# Fitting a nanobody to an archaeal phosphoesterase

The surface this nanobody covers is built mostly from β-strands near the C-terminus of an archaeal calcineurin-like phosphoesterase domain-containing protein. It mixes aliphatic and aromatic side chains with charged ones and exposed backbone. Every structure and binding outcome here is a prediction, with no experimental measurement behind it.

Target sequence: MEEIEVENSIFFTRYGAAYLEDISAVVVSDIHLGYEDVLAMNGIFIPRVQSQMIYDTVDLIIKRYKPDKFIIDGDLKHEFSRNTPQEWDDVYELLERIGKKSEPIVVKGNHDNYVANIASKLNLRTYDIYKEGRYTFHHGHKTFGWDEFAIIGNEHPAVGLRDSVDSVLKLHCFLYFKKERLIVLPAMSIYAGGSDILKNDISSPVLKKVELNEGRVYGLWDAYGTIDLGTVGGLL

Starting nanobody: DVQLQASGGGSVQAGGSLRLSCVASQNLSRFYKLGWYRQVPGSQRERVALILFEKTFYAGSVEGRFTISRDNAKNSIYLQMNNLKPEDSAVYYCRAFDGTDYWGQGTQVTVSS

This is the structural model for those sequences.
């Protein structure tokens, strides 16, 4: 499936973005640009491929959904303590690329301490919490209140399934808690391993207040796109 | 709408084998997720084996001993259970999923030491 409509005007896409048709927006989380540079600073050298893959994915999202707003719901960059030259260039390029076709909205996560400097160079403000229409956007690293729908990242949800040859298929996923009207985004970073929700490995303070087993799981699998996997409880 | 009929349970000594069957009232090809679950009284239901599209997945406790399969011509889901252990004793439920959950009525498996 290219996308699944999970509520009226709310679509979970195979790109790991939620499409919010009623406000003409897409929302993503946990991009973590600059990860290769952080590894290199610690003596681990891997190819620098993430920024181009993210740019390509963002271009596809914008082409398909043509959103008026592109919301980044926390952790746009990886490094906590300072901007590296690569992170600065990559974040600036991403925001500028989005800005040609859509309005970028940057919600700060727990890794985004210095992203405000980059955003200000593009005349963009950053938000601790962003509200539009029925939606409240927060990264989810702290508790917060909302009226109708909340959308968070931070948790990097995944499901691990053991196959018959002693290996594990791990799918990044969306979680939807219908009672609370809470949406948890998958990480967009190619390096995020994800927290296996079937092992109850939950760190987000927002998720500690919900019944995890009632969460609906939407897995991302390259061969099949977005897949409704039923509830967490049904997968245990 | 869809009915699942589980069968094949029974009593067996440890080390023995059983084959569970589950017949659907409708074409299995509509379901992309098929499975077997088990429940011991007083415990939550747990997943034993799963078919998700073309792939099979197993709980660690049964890997190498149990095999899930499907026969779309017979509208049937199977669980071959080998080298059974007393801790495998439970009611076993088949499941079919197409966005909506359909559950069989369960079949009792009892493994004596």
């Amino acid at each position: 499936m290219e996308e699944i409509e999970v509520e009226n005007s709310i679509f979970f896409t195979r790109y790991g973005a939620a499409y919010l048709e009623d406000i003409s927006a897409v929302v993503v989380s946990d991009i973590h640009l600059g990860y290769e540079d952080v590894l290199a600073m610690n003596g681990i050298f891997i190819p620098r491929v993430q920024s181009q893959m993210i740019y390509d994915t963002v271009d596809l999202i914008i082409k398909r959904y043509k959103p008026d707003k592109f919301i980044i719901d926390g952790d746009l960059k990886h490094e906590f303590s300072r901007n590296t030259p690569q992170e600065w260039d990559d974040v600036y390029e991403l925001l500028e690329r989005i800005g040609k076709k859509s309005e970028p909205i940057v919600v700060k996560g727990n890794h985004d301490n210095y992203v405000a400097n980059i955003a200000s160079k593009l005349n963009l403000r950053t938000y601790d919490i962003y509200k539009e229409g029925r939606y409240t956007f927060h990264h989810g690293h702290k508790t917060f209140g909302w009226d109708e729908f909340a959308i968070i990242g931070n948790e990097h949800p995944a499901v691990g399934l053991r196959d018959s040859v002693d290996s594990v298929l791990k799918l990044h996923c969306f979680l939807y808690f219908k009672k609370e009207r809470l949406i948890v985004l998958p990480a967009m970073s190619i390096y995020a391993g994800g927290s296996d929700i079937l092992k109850n490995d939950i760190s987000s303070p927002v998720l500690k207040k919900v019944e995890l087993n009632e969460g609906r799981v939407y897995g991302l699998w390259d061969a099949y796109g977005t897949i409704d996997l039923g509830t967490v409880g049904g997968l245990l | 709408d869809v009915q699942l009929q589980a069968s094949g349970g029974g009593s067996v000594q440890a080390g023995g084998s059983l084959r569970l069957s589950c017949v659907a009232s409708q074409n299995l090809s509509r379901f992309y997720k098929l499975g077997w679950y088990r429940q011991v009284p007083g415990s939550q239901r747990e997943r034993v084996a799963l078919i998700l599209f073309e792939k099979t997945f197993y709980a660690g406790s049964v890997e190498g001993r149990f095999t899930i399969s499907r026969d779309n011509a017979k509208n049937s889901i199977y669980l071959q259970m080998n080298n059974l252990k007393p801790e495998d004793s439970a009611v076993y439920y088949c499941r079919a999923f197409d966005g909506t959950d359909y559950w069989g009525q369960g079949t009792q498996v009892t493994v004596s030491s």

Numbering runs sequentially along each chain, not by an antibody scheme. The binder has 113 residues, so every higher number belongs to the target. Each trial mutates the current lead, initially the starting nanobody, and is compared with it.

## CDR2 and its neighbors along the strands

Introduced into the binder, p.Leu50Phe + p.Tyr58Phe gives a predicted affinity that is essentially conserved. In CDR2, Phe50 rests against the target's Leu161 as leucine does. Phe58 keeps tyrosine's contact with Ser164 and its backbone hydrogen bond to Arg162, which needs no hydroxyl. Although the binder's Arg95 stops packing against Gly234, little else changes, and the starting design remains the lead.

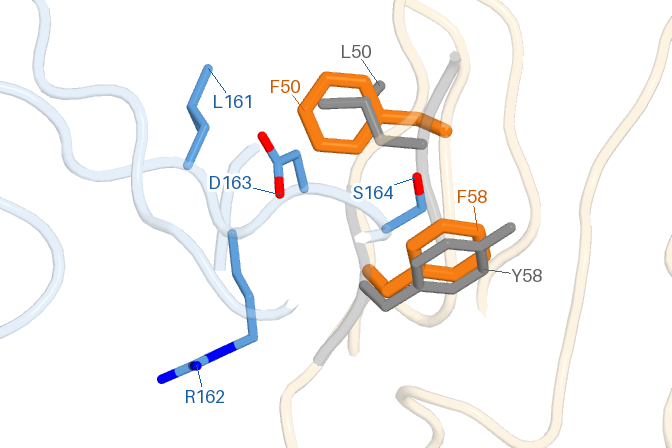
The p.Leu50Phe + p.Tyr58Phe sites near target Leu161, Arg162 and Ser164, with old side chains gray, new ones orange and target residues blue. Dashes in these pictures mark polar contacts in a single prediction; the text goes by what most predictions agree on, which may be fewer bonds.

Computationally, the binder carrying p.Tyr32Phe + p.Tyr58Leu binds less favorably than the current lead. Tyr32, in CDR1, lies against the target's Ile227 and hydrogen-bonds to the backbone of Asp228. Phenylalanine cannot make that bond, and leucine removes the ring beside Ser164. The variant has no reliable modelled pose, and either mutation could be responsible.

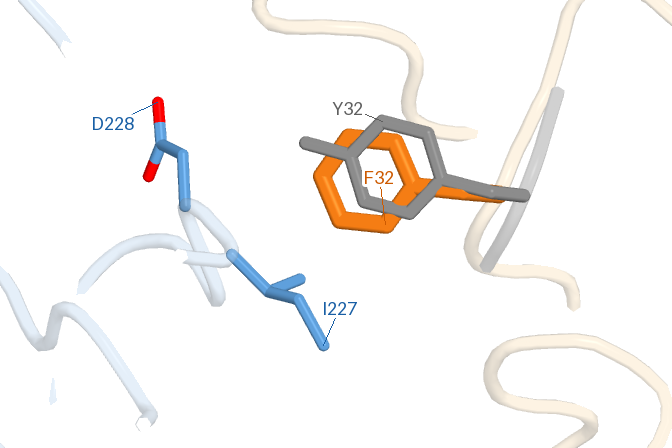
The p.Tyr32Phe variant overlaid on the earlier pose, beside target Ile227 and Asp228.

Predicted affinity after p.Phe53Leu + p.Lys55Leu stands far below that of the current lead. In the lead, CDR2's Phe53 nestles against the target's Trp221, Tyr224 and Ile227, while Lys55 leans on Trp221. No dependable pose emerges for the variant. Leucine is hydrophobic too, but may be a poor substitute for a flat ring among these aromatics.

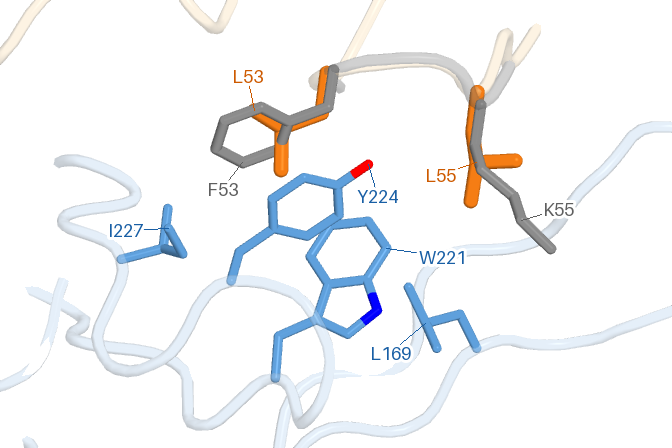
The p.Phe53Leu + p.Lys55Leu sites with target Trp221, Tyr224 and Ile227.

Next is p.Phe57Ile + p.Phe97Gly, and the predicted call is sharply reduced binding. CDR2's Phe57 spans the target's Leu161, Arg162, Asp163, Leu169 and Trp221, while CDR3's Phe97 covers Asp228, Leu229 and Gly230. Removing both rings probably strips away much of the buried surface, though the variant cannot be placed with confidence.

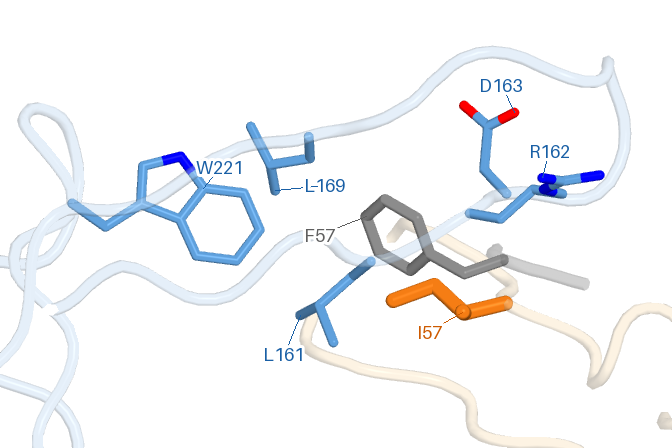
The p.Phe57Ile site among target Leu161, Arg162, Asp163, Leu169 and Trp221.

## The face around target Trp221 and Ile227

The modelled complex with the binder bearing p.Leu28Ile + p.Phe53Tyr is likely tighter than with the current lead. CDR1 position 28 makes no lasting target contact with either side chain. Tyr53 keeps a ring against Tyr224 and Ile227 but no longer packs on Trp221, and the binder's Glu63 loses its salt bridge to Arg162. These contacts do not explain the gain. Both mutations enter the new lead.

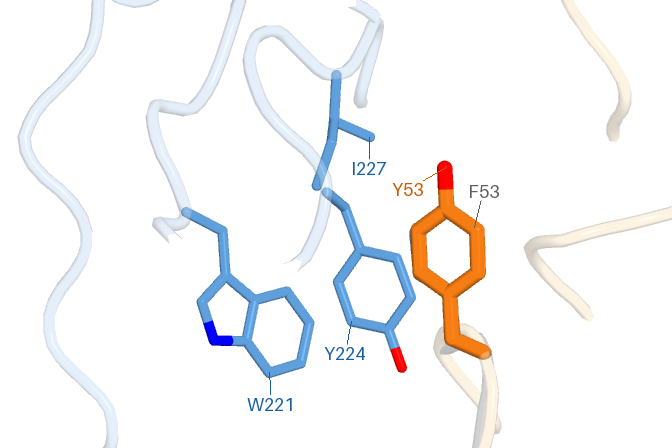
The p.Phe53Tyr site beside target Trp221, Tyr224 and Ile227.

Predicted affinity for the p.Phe57Val + p.Phe97Ile variant goes down steeply. The rings covering the target's Leu161–Asp163 and Asp228–Gly230 stretches give way to smaller, β-branched side chains, and no convincing pose results. Hydrophobic character alone seems insufficient at one or both positions.

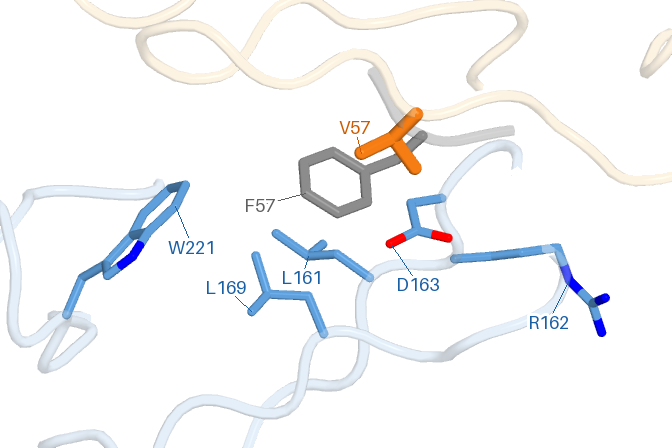
The p.Phe57Val site with target Leu161, Arg162, Asp163 and Leu169.

Introduced into the lead, p.Leu52Met + p.Tyr53Phe + p.Lys55Glu gives a severely compromised predicted affinity. CDR2's Leu52 normally packs against the target's Trp221 and Leu229. Methionine is more flexible, and glutamate reverses the charge beside Trp221. Since Phe53 merely restores the starting residue, those two are the likelier culprits, but there is no trustworthy pose to check.

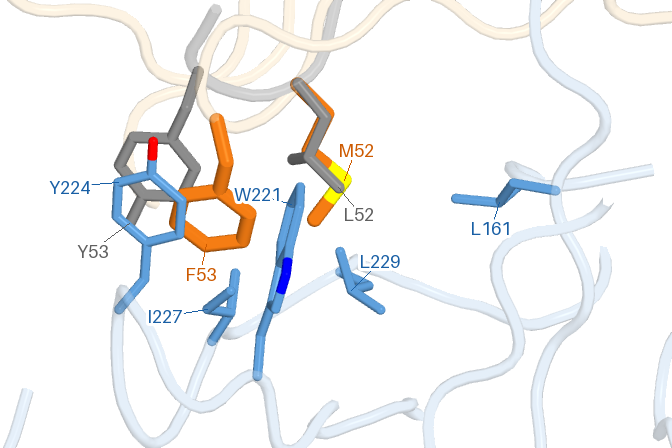
The p.Leu52Met and p.Tyr53Phe sites overlaid on the earlier pose, near target Trp221, Tyr224, Ile227 and Leu229.

Computationally, the binder carrying p.Tyr32Pro + p.Tyr53Phe binds far less favorably than the current lead. Its placement is uncertain. Proline removes both the ring against Ile227 and the hydroxyl that reaches Asp228, and it may distort CDR1, making it more suspect than the return to Phe53.

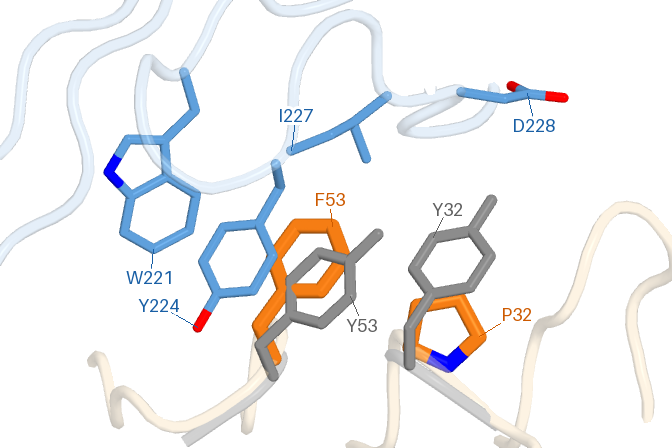
The p.Tyr32Pro + p.Tyr53Phe variant overlaid on the earlier pose, with target Trp221, Tyr224, Ile227 and Asp228.

## CDR1, CDR3 and the target's Ile227–Gly230 stretch

Expected affinity after p.Tyr32Lys + p.Phe97Asn stands far below that of the current lead. Two aromatics that together cover the target from Ile227 to Gly230 become polar, and no clear pose is found. Lysine could in principle pair with Asp228, but that apparently does not make up for the missing rings.

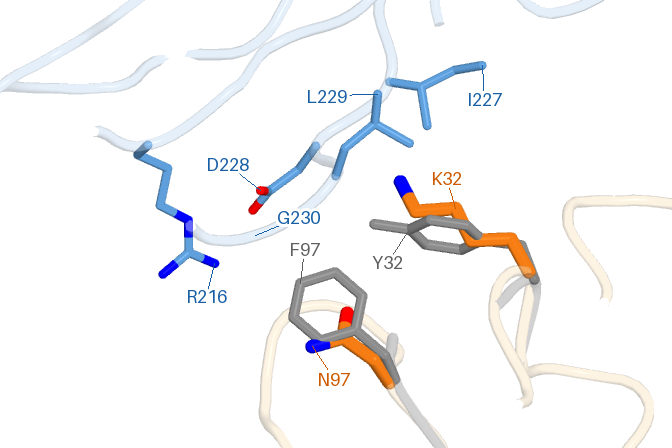
The p.Tyr32Lys + p.Phe97Asn variant overlaid on the earlier pose, near target Arg216 and Ile227 through Gly230.

For p.Leu50Pro + p.Gly99Ile, the predicted call is greatly reduced binding. In the lead, Leu50 contacts the target's Leu161, and the backbone of CDR3's Gly99 hydrogen-bonds to Arg216. Proline may disrupt the binder's strand, and isoleucine may forbid a loop shape that glycine allows. Without a reliable pose, both remain guesses.

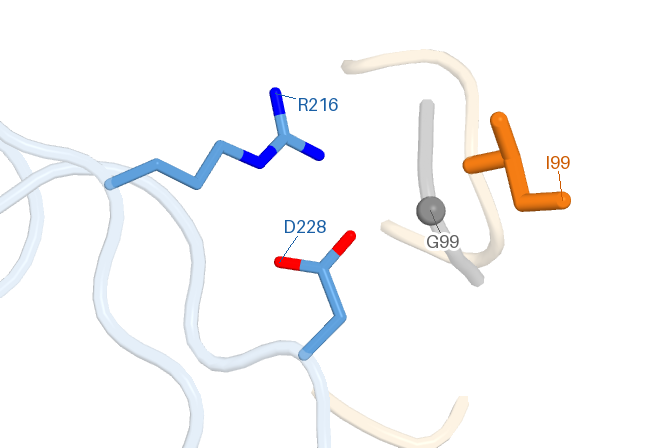
The p.Gly99Ile site overlaid on the earlier pose, beside target Arg216 and Asp228.

The modelled complex with the binder bearing p.Tyr32Leu + p.Thr56Leu is likely much looser than with the current lead. CDR2's Thr56 only grazes the target's Arg162–Ser164, so it has little contact to lose, although leucine could crowd that polar edge. Losing Tyr32's ring and hydrogen bond is a plausible cause, but the variant's pose is unresolved.

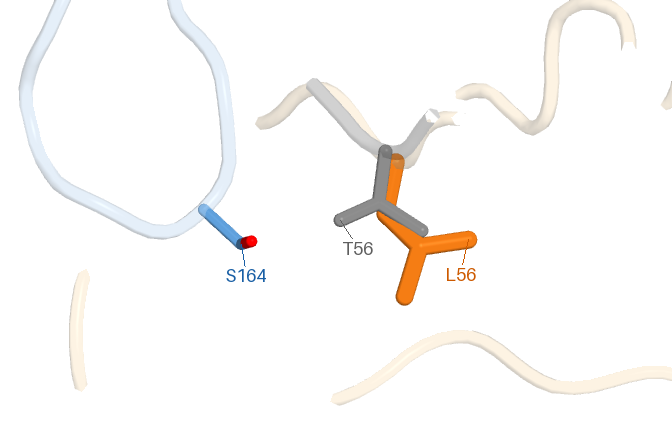
The p.Thr56Leu site next to target Ser164.

Predicted affinity for the p.Glu54Asp + p.Phe97Pro + p.Gly99Lys variant goes down. Asp54 hydrogen-bonds to the target's Tyr224, which glutamate only brushes, but Pro97 and Lys99 make no persistent contact. The binder's Lys33 shifts its backbone partner from Leu229 to Asp228, Leu50 leaves Leu161, and Arg95 loses its bond to Gly234. New packing by Phe57 on Trp221 and Glu63 on Arg162 seemingly cannot offset the loss of CDR3's hold.

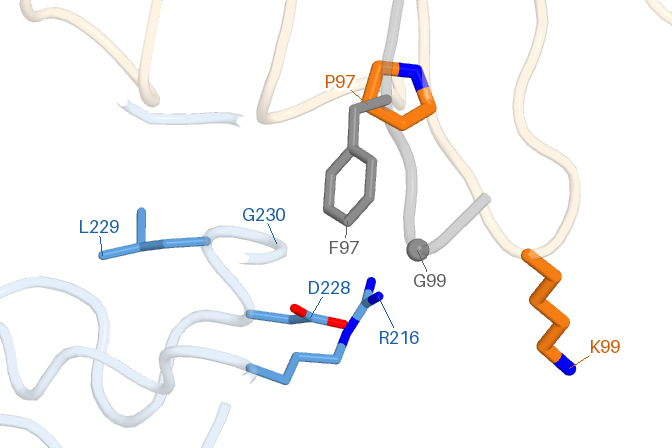
The p.Phe97Pro and p.Gly99Lys sites with target Arg216, Asp228, Leu229 and Gly230.

## CDR2 from target Arg162 to Tyr224

Introduced into the binder, p.Leu50Ile + p.Lys55Ser gives an improved predicted affinity. Both new side chains do less directly: Ile50 only skims the target's Leu161, and Ser55 hardly reaches Trp221. The binder's Phe57 now packs against Trp221, however, while Glu63 lets go of Asp166. Shortening residue 55 may give the ring room to settle, though neither mutation is tested alone. Both carry forward.

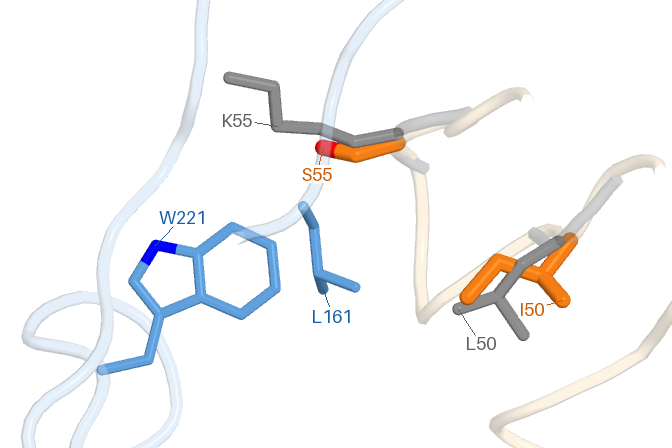
The p.Leu50Ile + p.Lys55Ser sites beside target Leu161 and Trp221.

Computationally, the binder carrying p.Leu52His + p.Ser55His binds much less favorably than the current lead. Histidine puts a polar ring where Leu52 meets the nonpolar Trp221 and Leu229, and a second one adds bulk beside Trp221. Either could spoil the fit, and no credible pose appears.

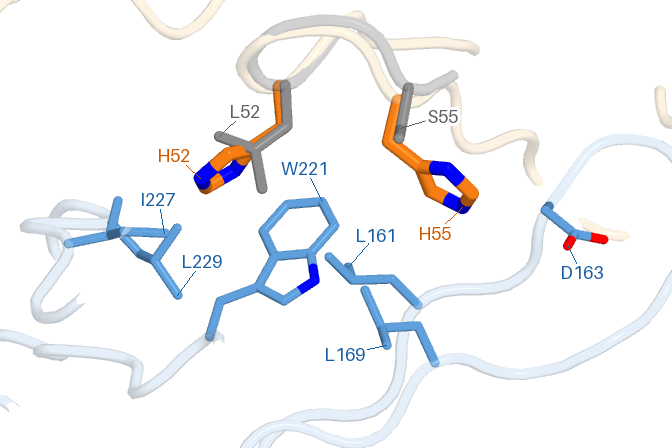
The p.Leu52His + p.Ser55His variant overlaid on the earlier pose, near target Leu169, Trp221 and Leu229.

Predicted affinity after p.Lys33Leu + p.Tyr53Phe + p.Tyr58Asp stands above that of the current lead. In CDR1, Leu33 trades lysine's hydrogen bond to the Leu229 backbone for light contact with Leu229 and Leu235. Phe53 regains Trp221 alongside Tyr224 and Ile227. Asp58 keeps the backbone pairing with the target's Arg162 and adds both a salt bridge and a hydrogen bond from its own backbone to that arginine's side chain. Neither it nor the binder's Glu63 now packs against Ser164. The charge pairing is an attractive explanation, but credit cannot be divided, and all three mutations join the lead.

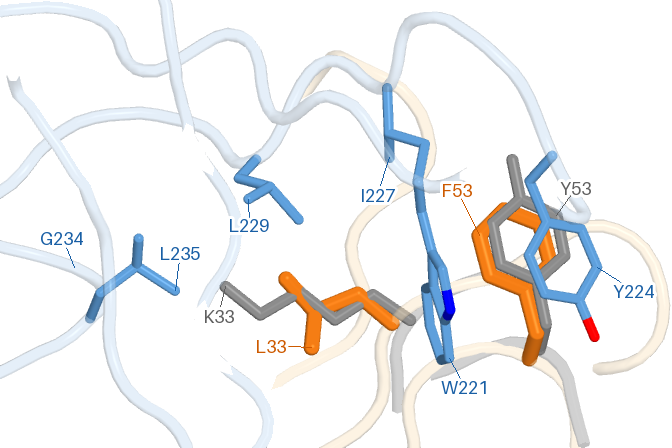
The p.Lys33Leu and p.Tyr53Phe sites with target Trp221, Tyr224, Ile227, Leu229 and Leu235.

With p.Tyr32Arg + p.Phe53Ser + p.Thr56Ser, the predicted call is heavily reduced binding. Arg32 still touches the target's Ile227 but loses tyrosine's packing and hydrogen bond at Asp228. Ser53 retains only Tyr224, Ser56 stays marginal, and the binder's Gly99 loses its bond to Arg216. The two missing rings probably account for most of the drop.

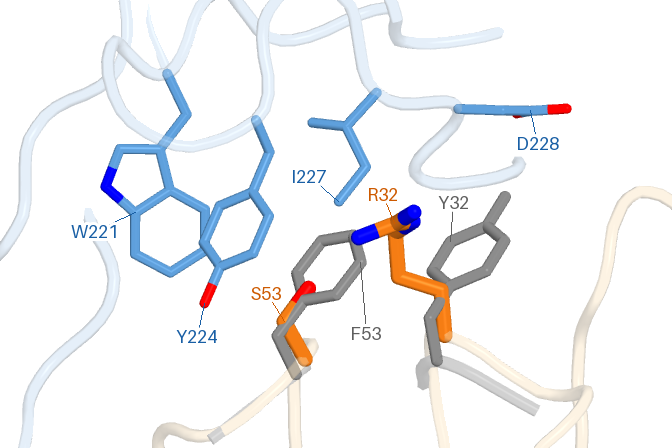
The p.Tyr32Arg and p.Phe53Ser sites near target Trp221, Tyr224, Ile227 and Asp228.

The modelled complex with the binder bearing p.Leu52Lys + p.Phe53Asn is likely far looser than with the current lead. A charge and an amide replace the hydrophobic pair covering the target's Trp221, Tyr224, Ile227 and Leu229. Burying such polar groups is probably costly, and the variant finds no well-defined pose.

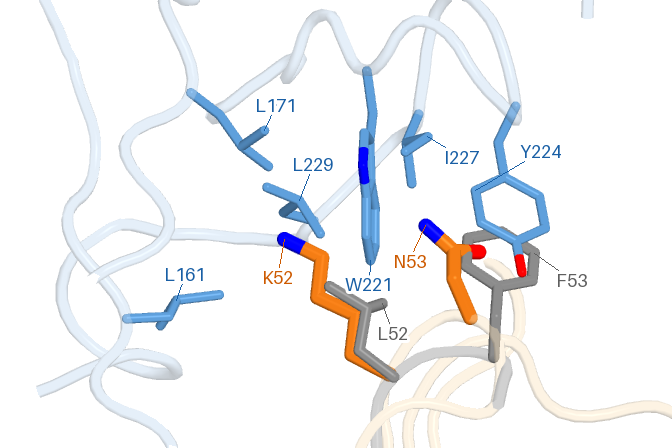
The p.Leu52Lys + p.Phe53Asn variant overlaid on the earlier pose, with target Trp221, Tyr224, Ile227 and Leu229.

## The whole interface

The best design is p.Leu28Ile + p.Lys33Leu + p.Leu50Ile + p.Lys55Ser + p.Tyr58Asp, with position 53 back at phenylalanine. Its interface is confidently modelled, and its predicted binding is far better than the starting nanobody's.

Final sequence: DVQLQASGGGSVQAGGSLRLSCVASQNISRFYLLGWYRQVPGSQRERVAIILFESTFDAGSVEGRFTISRDNAKNSIYLQMNNLKPEDSAVYYCRAFDGTDYWGQGTQVTVSS

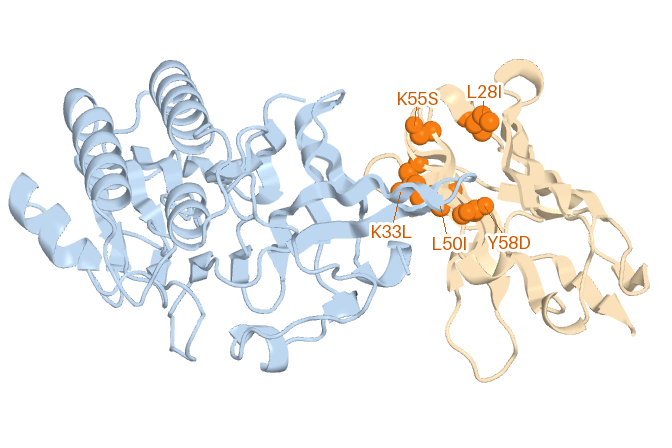
The final complex, with the target pale blue, the binder pale orange and side chains that differ from the start as orange spheres.

For this target, the predictions favor a binder with an aromatic and hydrophobic core: Tyr32 on Ile227 and the Asp228 backbone, Leu52 against Trp221 and Leu229, phenylalanine or tyrosine at 53 by Tyr224 and Ile227, Phe57 over Leu161–Asp163 and Leu169, and Phe97 over Asp228–Gly230.

Around that core, they favor an acidic residue at binder position 58 facing Arg162, which also bonds to the backbone of the binder's Ala59, and glycine at 99 offering its backbone to Arg216. The binder's Tyr37, Arg47 and Arg95, never mutated here, hydrogen-bond to the target's backbone at Gly234–Leu236. Positions 33, 50 and 55 look more adaptable, with leucine, isoleucine and serine making only light contact in the best design.

The predictions disfavor replacing the core rings with aliphatic or polar side chains, putting polar groups at 52, and introducing proline at contact positions. Because mutations always come in combination, these are consistent patterns rather than isolated effects of single residues.